# Swaps in a nanobody directed at a Coriobacteriia toxin

The target is a toxin from Coriobacteriia: MEVRPVQNIYVHPHALKHGLSEDEILYAWNNFVRSQFRKTPREDQCVRIGYGRHTSGAIQMVGIVKEFGTLIIHAMTPPQPRVLRELGIRGRRGDRL

The starting nanobody, numbered sequentially rather than by an antibody scheme: QLQLVESGGGLVQAGGSMRLSCAASGTTDIFLMGWHRQAPGKQRELVARIVRSRPEYDDSVKGRFTISRDNTKNTVYLQMNSLKVEDTAVYYCAALEYPDILNTPGDDYYWGQGTQVTVSS

Predicted complex (target, then binder):
């Protein structure tokens, strides 16, 4: 049996500043292809890569787990190279760079 | 600084109705508004809240209480119907601003002073 600690997802207005709509962000969050909780400085941050319903590229997102649900505080496309390395996709040891 | 002022509490007989209001003073964007209650000797518990436009209710009040929000007045309302003696408590208005993502404050809820609701049998 799988326990889901967070059921409600909300988008902070700050996450809209890079031109992605709330609907695209929510879709990408719920249909992610990579997800990882951070360990430092905060363990309540979750970084995700996903695709929106109508976007052609990957969307990078950061959400914070709160008692009321998860609040997505950042969303942009394309993903930053630093975040891709954090998620183990590119450039970790240089053997693929 | 956000200030919350509750009104509408008092004494009511079981089966009756009561409406609480909470007005927020200030010009900040308010993400969440809601109501908690605390009976003597118990911990404060969530009654109802609106997060953005989505209402959420504790199971003990579903179908009897309705929360609503007037964004033009930064005011939240709690319509309480079919009141029971078990609903007796101090009711506190709560609000949460959108977190400042450039600073890392904790969840800094603002609380009202509380309004007593007493349901007599």
């Amino acid at each position: 049996m799988e326990v889901r600690p967070v059921q409600n997802i909300y988008v902070h207005p700050h996450a809209l500043k890079h031109g992605l709509s709330e609907d695209e962000i929510l879709y990408a969050w719920n249909n992610f292809v990579r997800s990882q909780f951070r360990k430092t400085p905060r363990e309540d941050q979750c970084v995700r890569i996903g695709y929106g319903r109508h976007t052609s590229g990957a969307i990078q997102m950061v959400g914070i787990v709160k008692e009321f649900g998860t609040l997505i505080i950042h969303a942009m496309t394309p993903p930053q190279p630093r975040v891709l390395r954090e998620l183990g996709i590119r450039g970790r040891r240089g053997d693929r760079l | 600084q956000l200030q919350l002022v509750e009104s509408g509490g008092g004494l009511v007989q079981a089966g009756g109705s009561m409406r609480l209001s909470c007005a927020a003073s200030g010009t900040t964007d308010i993400f969440l508004m809601g109501w908690h209650r605390q009976a003597p000797g118990k911990q404060r518990e969530l009654v109802a809240r609106i997060v953005r436009s989505r209402p959420e209710y504790d199971d003990s009040v579903k179908g009897r209480f309705t929360i609503s929000r007037d964004n033009t007045k930064n005011t939240v309302y709690l319509q309480m119907n079919s009141l029971k003696v078990e609903d007796t408590a101090v009711y506190y208005c709560a609000a949460l601003e959108y977190p400042d993502i450039l600073n890392t404050p904790g969840d800094d809820y603002y609380w009202g002073q509380g309004t007593q609701v007493t349901v007599s049998s």

Every structure and outcome described here is a computed prediction, and none has been measured.

## Step 1: R to V at position 52, E to D at position 56, I to T at position 101, Y to D at position 109

These four swaps are predicted to make the binder bind worse than the starting design, which remains the baseline. In that design, binder R52 forms a salt bridge with target E22, and binder I101 packs against target H12, H14 and I73. Hydrogen bonds join binder E56 to target N8 and Y10, and binder Y109 to target E67. The variant has no reliable pose. Its shorter side chains may fail to reach these partners, but no single swap can be blamed.

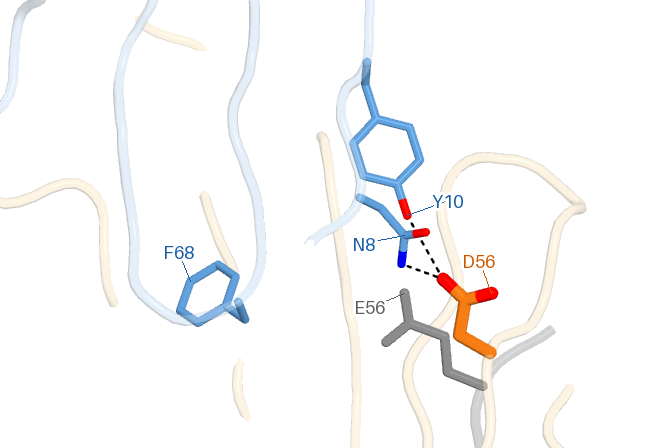
E to D at position 56 near target N8, Y10 and F68, with the old side chain gray, the new one orange and target residues blue. Each close-up shows one of several predicted models, with close polar atoms joined by dashes; the text follows the consensus of the predictions, so the two can differ.

## Step 2: L to M at position 32, R to S at position 52, Y to L at position 98

If these swaps are engineered into the binder, the target is expected to find it a looser partner, so the baseline stands. Beforehand, binder L32 rests on target F68, and binder Y98 on target H12 and P13. Serine at position 52 cannot keep the salt bridge to target E22, but the variant cannot be placed with confidence and the cause stays open.

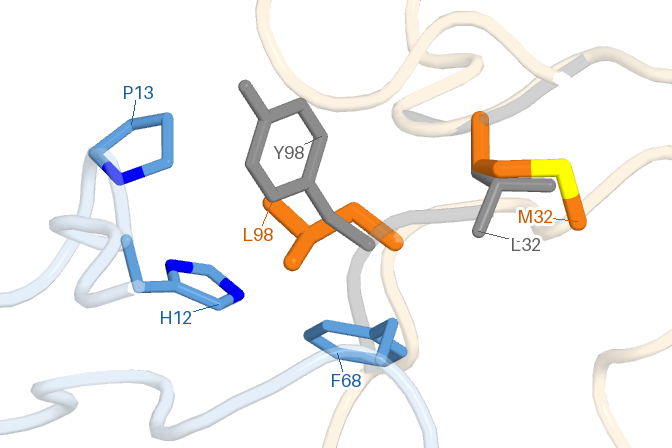
Y to L at position 98 and L to M at position 32, laid onto the earlier pose, with target H12, P13 and F68.

## Step 3: L to Q at position 32, V to E at position 51

Carrying this pair, the binder is predicted to bind worse than the baseline, and neither swap is kept. Binder L32 and V51 lie against the rings of target F68 and Y10, respectively. No dependable pose emerges for the variant, but an amide and a carboxylate are costly to strip of water and plausibly suit these aromatic surfaces poorly.

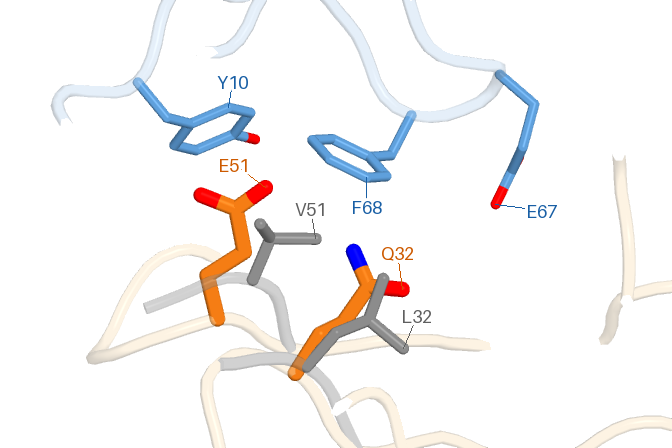
L to Q at position 32 and V to E at position 51, laid onto the earlier pose, with target Y10, E67 and F68.

## Step 4: L to F at position 32, R to N at position 49, R to Y at position 52, I to L at position 101

The computed outcome of these swaps is a loss of engagement, leaving the baseline unchanged. Binder R49 and R52 normally pair with target E67 and E22, and neutral replacements cannot form those salt bridges. Binder R49 and L32 also both touch target F68. Lost charge or altered packing could be responsible, though the variant's pose is too uncertain to tell.

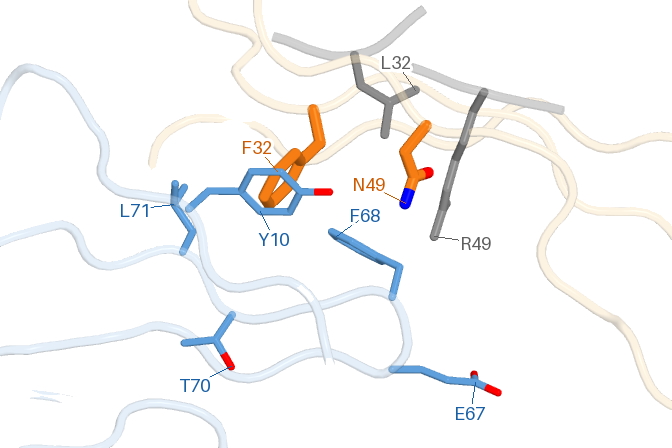
R to N at position 49 and L to F at position 32, with target Y10, E67, F68, T70 and L71.

## Step 5: I to L at position 101

In the predictions, this swap alone appears to be neutral, and it is not carried forward. Leucine keeps this CDR3 position against target H14 and I73 but leaves H12. The pose shifts, and binder P99 loses its backbone hydrogen bond to target H12. The contacts do not explain why these losses cost so little, but the result suggests that step 4 suffers mainly from its other swaps.

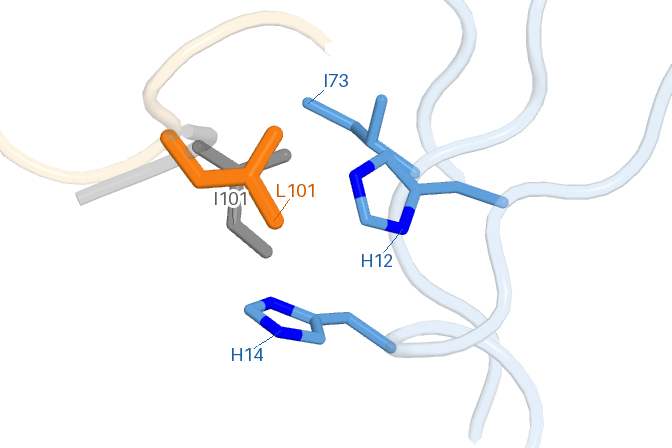
I to L at position 101, with target H12, H14 and I73.

## Step 6: V to I at position 51

With this CDR2 swap, the modelled association seems to improve, and the variant becomes the baseline. Valine touches only target Y10, whereas isoleucine also reaches target F68. Isoleucine keeps valine's branched, nonpolar character while adding a carbon, which probably helps fill the space between the rings.

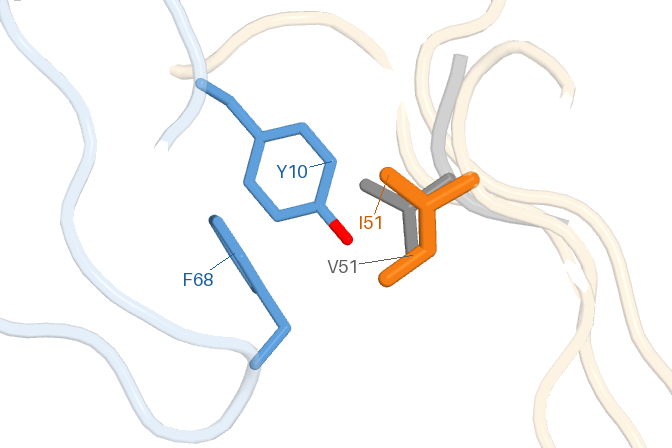
V to I at position 51, with target Y10 and F68.

## Step 7: I to N at position 51, R to E at position 54, P to S at position 99, D to Y at position 107

Together these swaps make predicted binding far worse, and all are dropped. Asparagine puts a polar group where binder I51 meets target Y10 and F68. In the baseline, binder R54 hydrogen-bonds to target N8, binder P99 contacts target H12 and L71, and binder D107 forms a salt bridge with target K66. With so much disturbed and no trustworthy new pose, the loss cannot be apportioned.

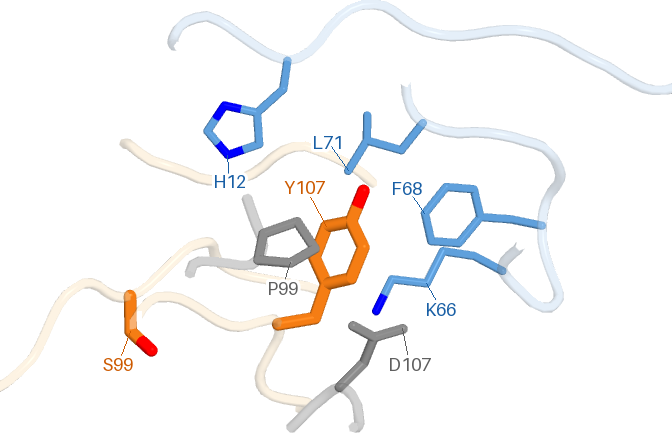
D to Y at position 107 and P to S at position 99, laid onto the earlier pose, with target H12, K66, F68 and L71.

## Step 8: R to E at position 52, S to G at position 53, E to Q at position 56, T to S at position 104

Built into the binder, these swaps yield a looser predicted partner, so the baseline holds. Binder E52 packs against target Y10 but sets a negative charge near target E22, formerly a salt-bridge partner. Binder S104 only grazes target R42, to which threonine hydrogen-bonds, and position 53 has no steady contact either way.

Binder Q56 trades a hydrogen bond to target N8 for bonds to Y10 and the F68 backbone, while binder R54 gains contact with target I9 and Y10. Charge repulsion and the lost bonds may outweigh these gains.

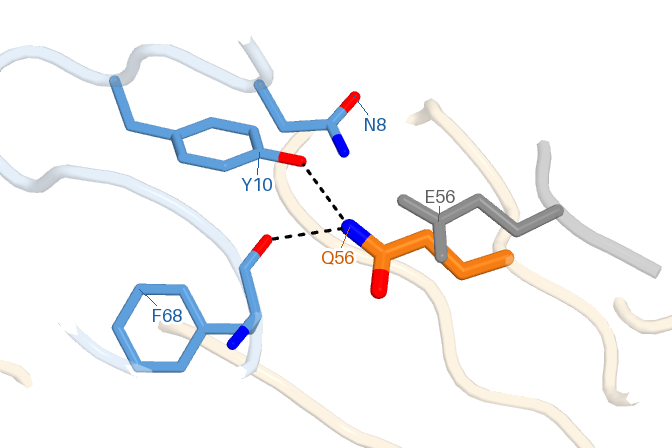
E to Q at position 56, with target N8, Y10 and F68.

## Step 9: R to Y at position 49, Y to L at position 98, P to I at position 105, D to S at position 107

Carrying these swaps, the binder is computed to bind far worse than the baseline, which stays. Binder Y98 normally lies on target H12 and P13, and binder P105 merely brushes target R42. The variant has no credible pose. Removing the salt bridges from binder R49 to target E67 and from binder D107 to target K66 is a plausible cause, although neither change is tested alone.

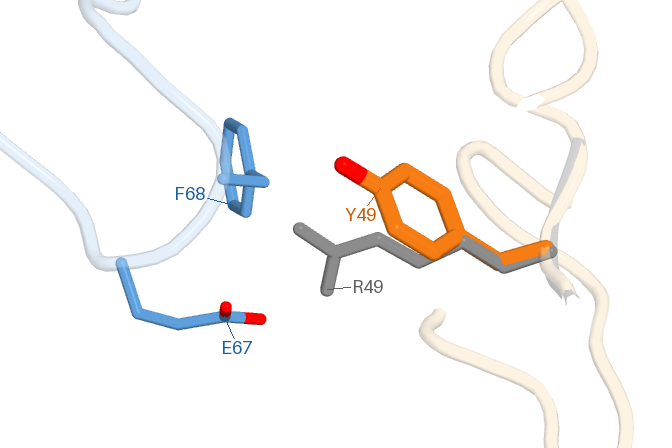
R to Y at position 49, laid onto the earlier pose, with target E67 and F68.

## Step 10: R to L at position 52

The predicted outcome of this swap is improved engagement, and it enters the baseline. The binder gives up its salt bridge to target E22, and leucine packs against target H12 in a shifted pose. Binder D29 gains a hydrogen bond to that histidine, while binder R54 bonds to the backbone of target I9 and leans on Y10.

In exchange, binder F31 leaves target Y10, binder Y98 leaves target P13, and binder P99 loses its backbone bond to target H12. Salt bridges compete with water and can be worth little, so the new packing and pose probably more than repay this one.

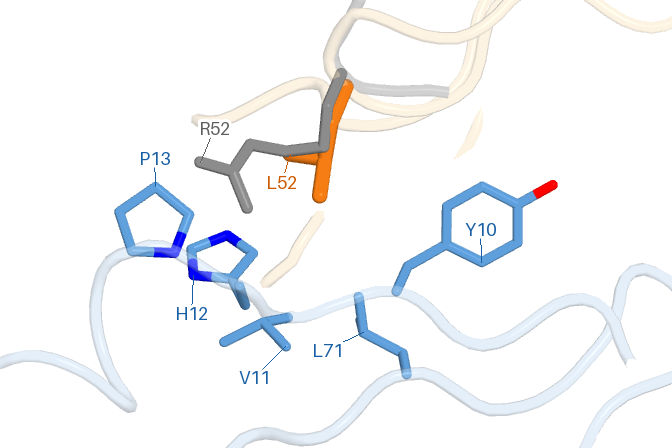
R to L at position 52, with the old binder laid onto the new pose beside target Y10, V11, H12, P13 and L71.

## Step 11: T to S at position 28, Y to L at position 98, I to V at position 101, T to S at position 104

As modelled, this set appears to boost binding, and all four swaps are kept. Binder L98 retains target H12 but gives up H14 and I73. Binder V101 releases target F68 while keeping I64, K66 and a backbone bond to R42. Position 28 makes no steady contact.

Binder position 104, previously just skimming target R42, now makes backbone hydrogen bonds to R42 and K66. Binder P105 and D107 also gain contacts with target K66, and binder L102 with target I64. Smaller side chains may let CDR3 settle closer, though the credit belongs to the set. The swaps at 98 and 104 also occur in earlier losing sets, so a group's result says little about each member.

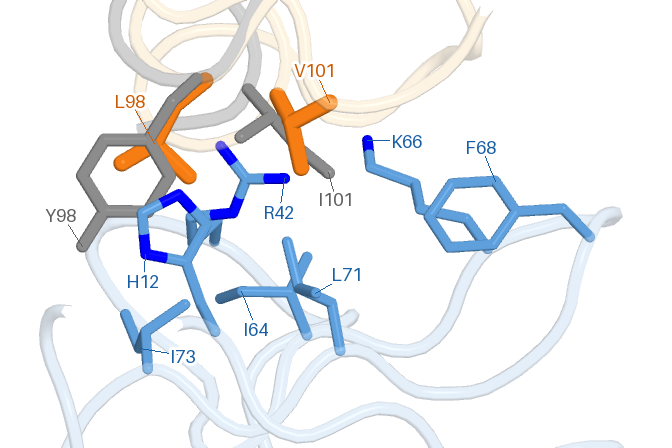
I to V at position 101 and Y to L at position 98, with target H12, R42, I64, K66, F68 and I73.

## Step 12: I to P at position 51, V to I at position 101

With these swaps, the predicted association seems to deteriorate sharply, and the baseline is retained. No reliable pose is found. Binder V101 sits against target I64 and K66, as isoleucine does in the preceding baseline, so proline is the likelier culprit. It may both distort the CDR2 backbone and forfeit the packing against target Y10 and F68.

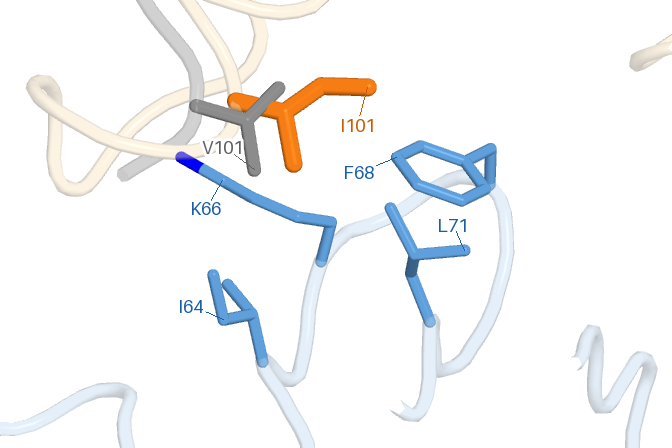
V to I at position 101, with target I64, K66, F68 and L71.

## Step 13: L to E at position 52

This single swap is predicted to make the binder bind far worse, and it is discarded. A carboxylate replaces the nonpolar side chain resting on target H12, and the binder can no longer be placed confidently. Glutamate probably resists burial here. It may also be repelled by target E22, which it approaches in step 8.

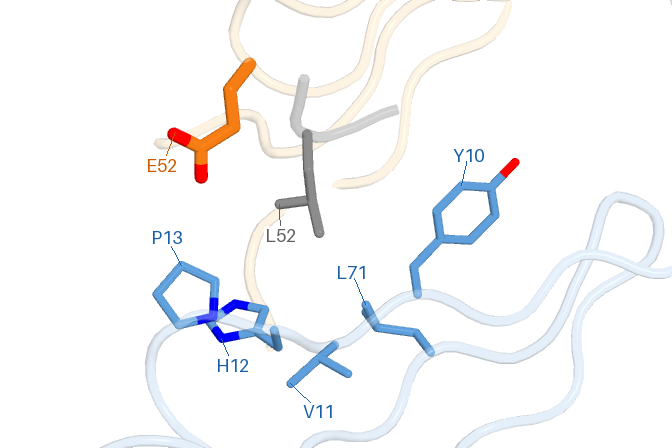
L to E at position 52, with target Y10, V11, H12, P13 and L71.

## Step 14: L to F at position 102, Y to K at position 109

If this pair is introduced, the target is expected to find the binder a looser partner, so the baseline continues. Binder L102 packs against target I64 and I73 and makes a backbone bond to R42, whereas phenylalanine moves to target R82 and V83. Binder K109 loses tyrosine's hold on target E67 despite its complementary charge.

The shifted pose adds some packing elsewhere but separates binder D29 from target H12, and binder V101 from target I64 and K66. The larger ring may fit leucine's site poorly, though the missing tyrosine could matter as much.

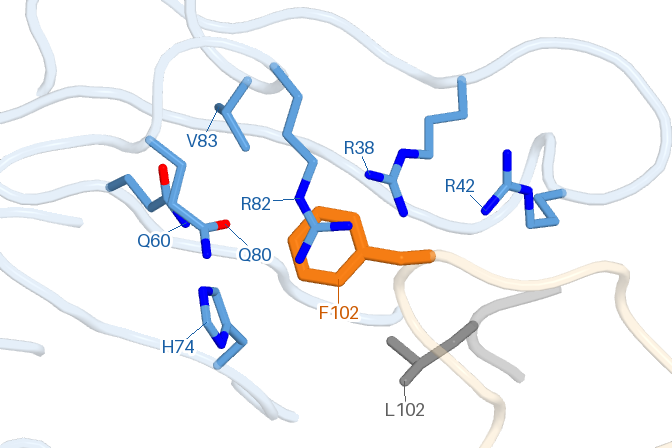
L to F at position 102, with the old binder laid onto the new pose among target residues including R42, R82 and V83.

## Step 15: L to T at position 32, L to D at position 98, L to F at position 102, P to G at position 105

Carrying these swaps, the binder is predicted to bind far worse than the baseline, and none is kept. Polar residues replace the leucines lying on target F68 and H12, and phenylalanine again replaces the one on target I64 and I73. Glycine may also loosen the loop where binder P105 makes a backbone bond to target K66. Without a dependable pose, these explanations remain conjecture.

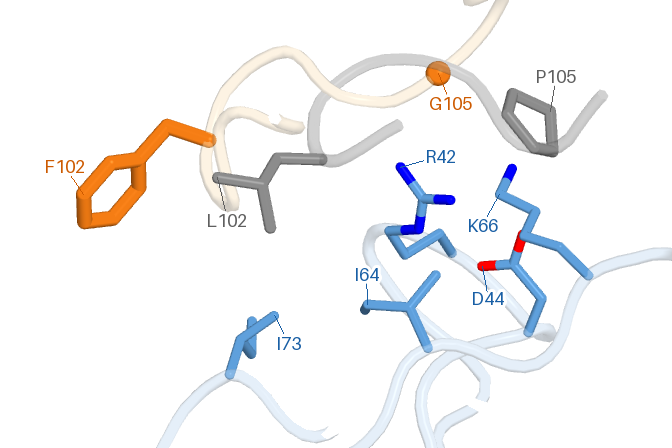
L to F at position 102 and P to G at position 105, laid onto the earlier pose, with target R42, D44, I64, K66 and I73.

## Step 16: D to S at position 29, F to S at position 31, I to G at position 51

The computed outcome of these swaps is a large loss of engagement, and the baseline stands. Binder F31 normally covers target F68 and L71, binder I51 covers target Y10 and F68, and binder D29 bonds to target H12. The new pose is uncertain, but such small replacements probably strip away much of the nonpolar packing around target F68.

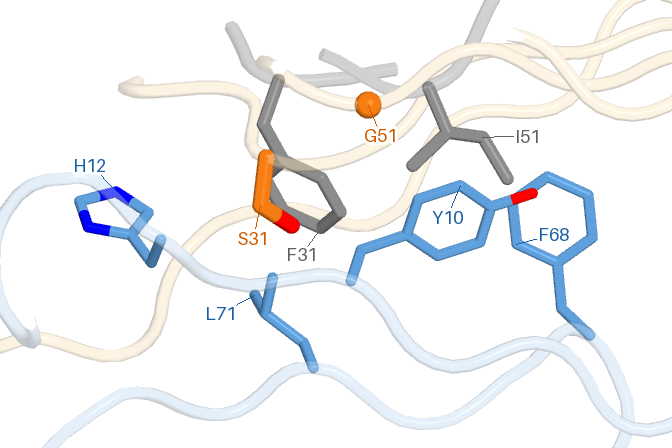
F to S at position 31 and I to G at position 51, with target Y10, H12, F68 and L71.

## Step 17: P to E at position 99, S to T at position 104

By prediction, this pair appears to boost binding, and both swaps join the baseline. Position 99 has no steady contact before or after, and binder T104 keeps a backbone bond to target R42 but not K66. Binder L102, P105 and G106 lose backbone bonds too. Meanwhile, binder D108 gains salt bridges with target R42 and K66, despite nearing the like charge of target D44. The benefit may therefore be indirect, arising from a rearranged CDR3.

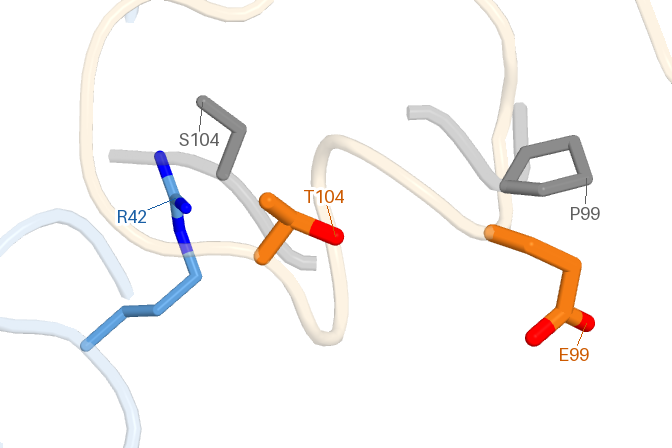
S to T at position 104 and P to E at position 99, with target R42.

## Step 18: S to G at position 53, E to S at position 97, G to S at position 106

With these swaps, the modelled association seems to improve, and all three are adopted. Positions 53 and 97 remain without steady contacts. Binder S106 makes a backbone hydrogen bond to target K66, where glycine only grazes target R42.

Binder F31 gains packing against target H12, and binder P105 against target P41. Binder L102 regains its backbone bond to target R42 but leaves I64, while binder T104 and D108 lose their bonds to target R42. This mixed exchange points to no clear cause.

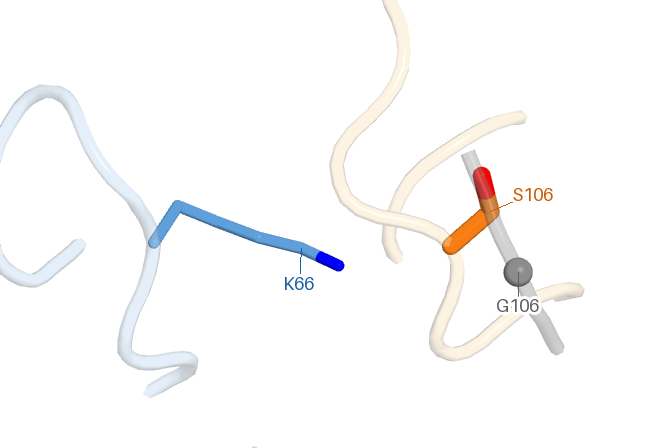
G to S at position 106, with target K66.

## Step 19: L to K at position 102, T to V at position 104

These swaps leave predicted binding about the same, and the baseline is kept. Binder K102 preserves leucine's backbone bond to target R42 and its packing against I73, presumably using lysine's hydrocarbon stem for the latter. Position 104 touches the target only lightly in either form. Binder P105 loses its packing against target P41 and R42 at no evident cost.

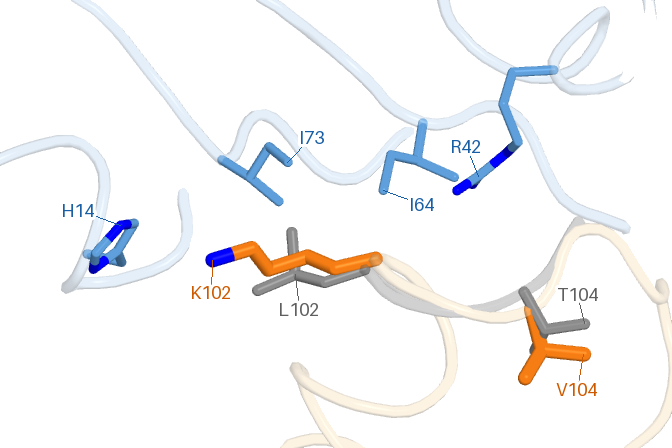
L to K at position 102 and T to V at position 104, with target H14, R42, I64 and I73.

## The resulting design and what the target favors

The best design is the baseline from step 18, predicted to bind far better than the start and with a confidently modelled interface. It accumulates steps 6, 10, 11, 17 and 18, with position 104 returning to its original threonine.

Its sequence is: QLQLVESGGGLVQAGGSMRLSCAASGTSDIFLMGWHRQAPGKQRELVARIILGRPEYDDSVKGRFTISRDNTKNTVYLQMNSLKVEDTAVYYCAALSLEDVLNTPSDDYYWGQGTQVTVSS

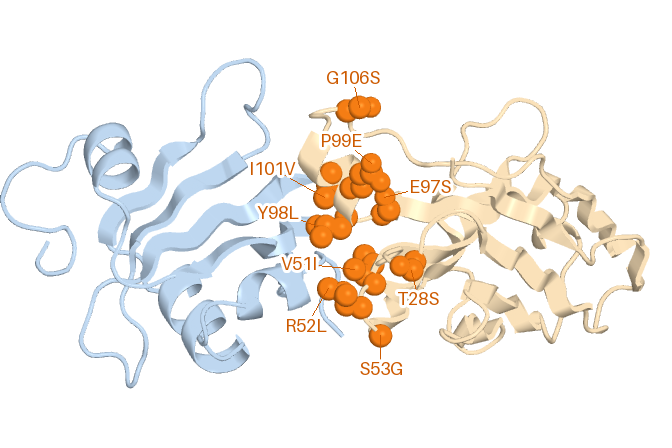
The whole final complex, with the target pale blue, the binder pale orange and side chains that differ from the start as orange spheres.

The predictions favor nonpolar cover for target Y10, F68 and L71, supplied by binder F31, L32, I51 and L96. Target H12 takes packing from binder F31, L52 and L98 and a hydrogen bond from binder D29. The firmest preferences are isoleucine at position 51 and leucine at position 52, since each is tested alone.

Around this patch, the favored design pairs binder R49 and Y109 with target E67, and binder R54 with the backbone of target I9. CDR3 holds target R42 and K66 largely through backbone bonds at positions 101, 102, 105 and 106, with modest aliphatic side chains at 101 and 102 packing against target K66 and I73. Lysine also seems tolerated at 102.

The predictions argue most directly against glutamate at position 52. On the weaker evidence of grouped swaps, they also disfavor polar residues, glycine or proline at 51, small or polar residues at 31 and 32, phenylalanine at 102, and the loss of binder R49 or Y109.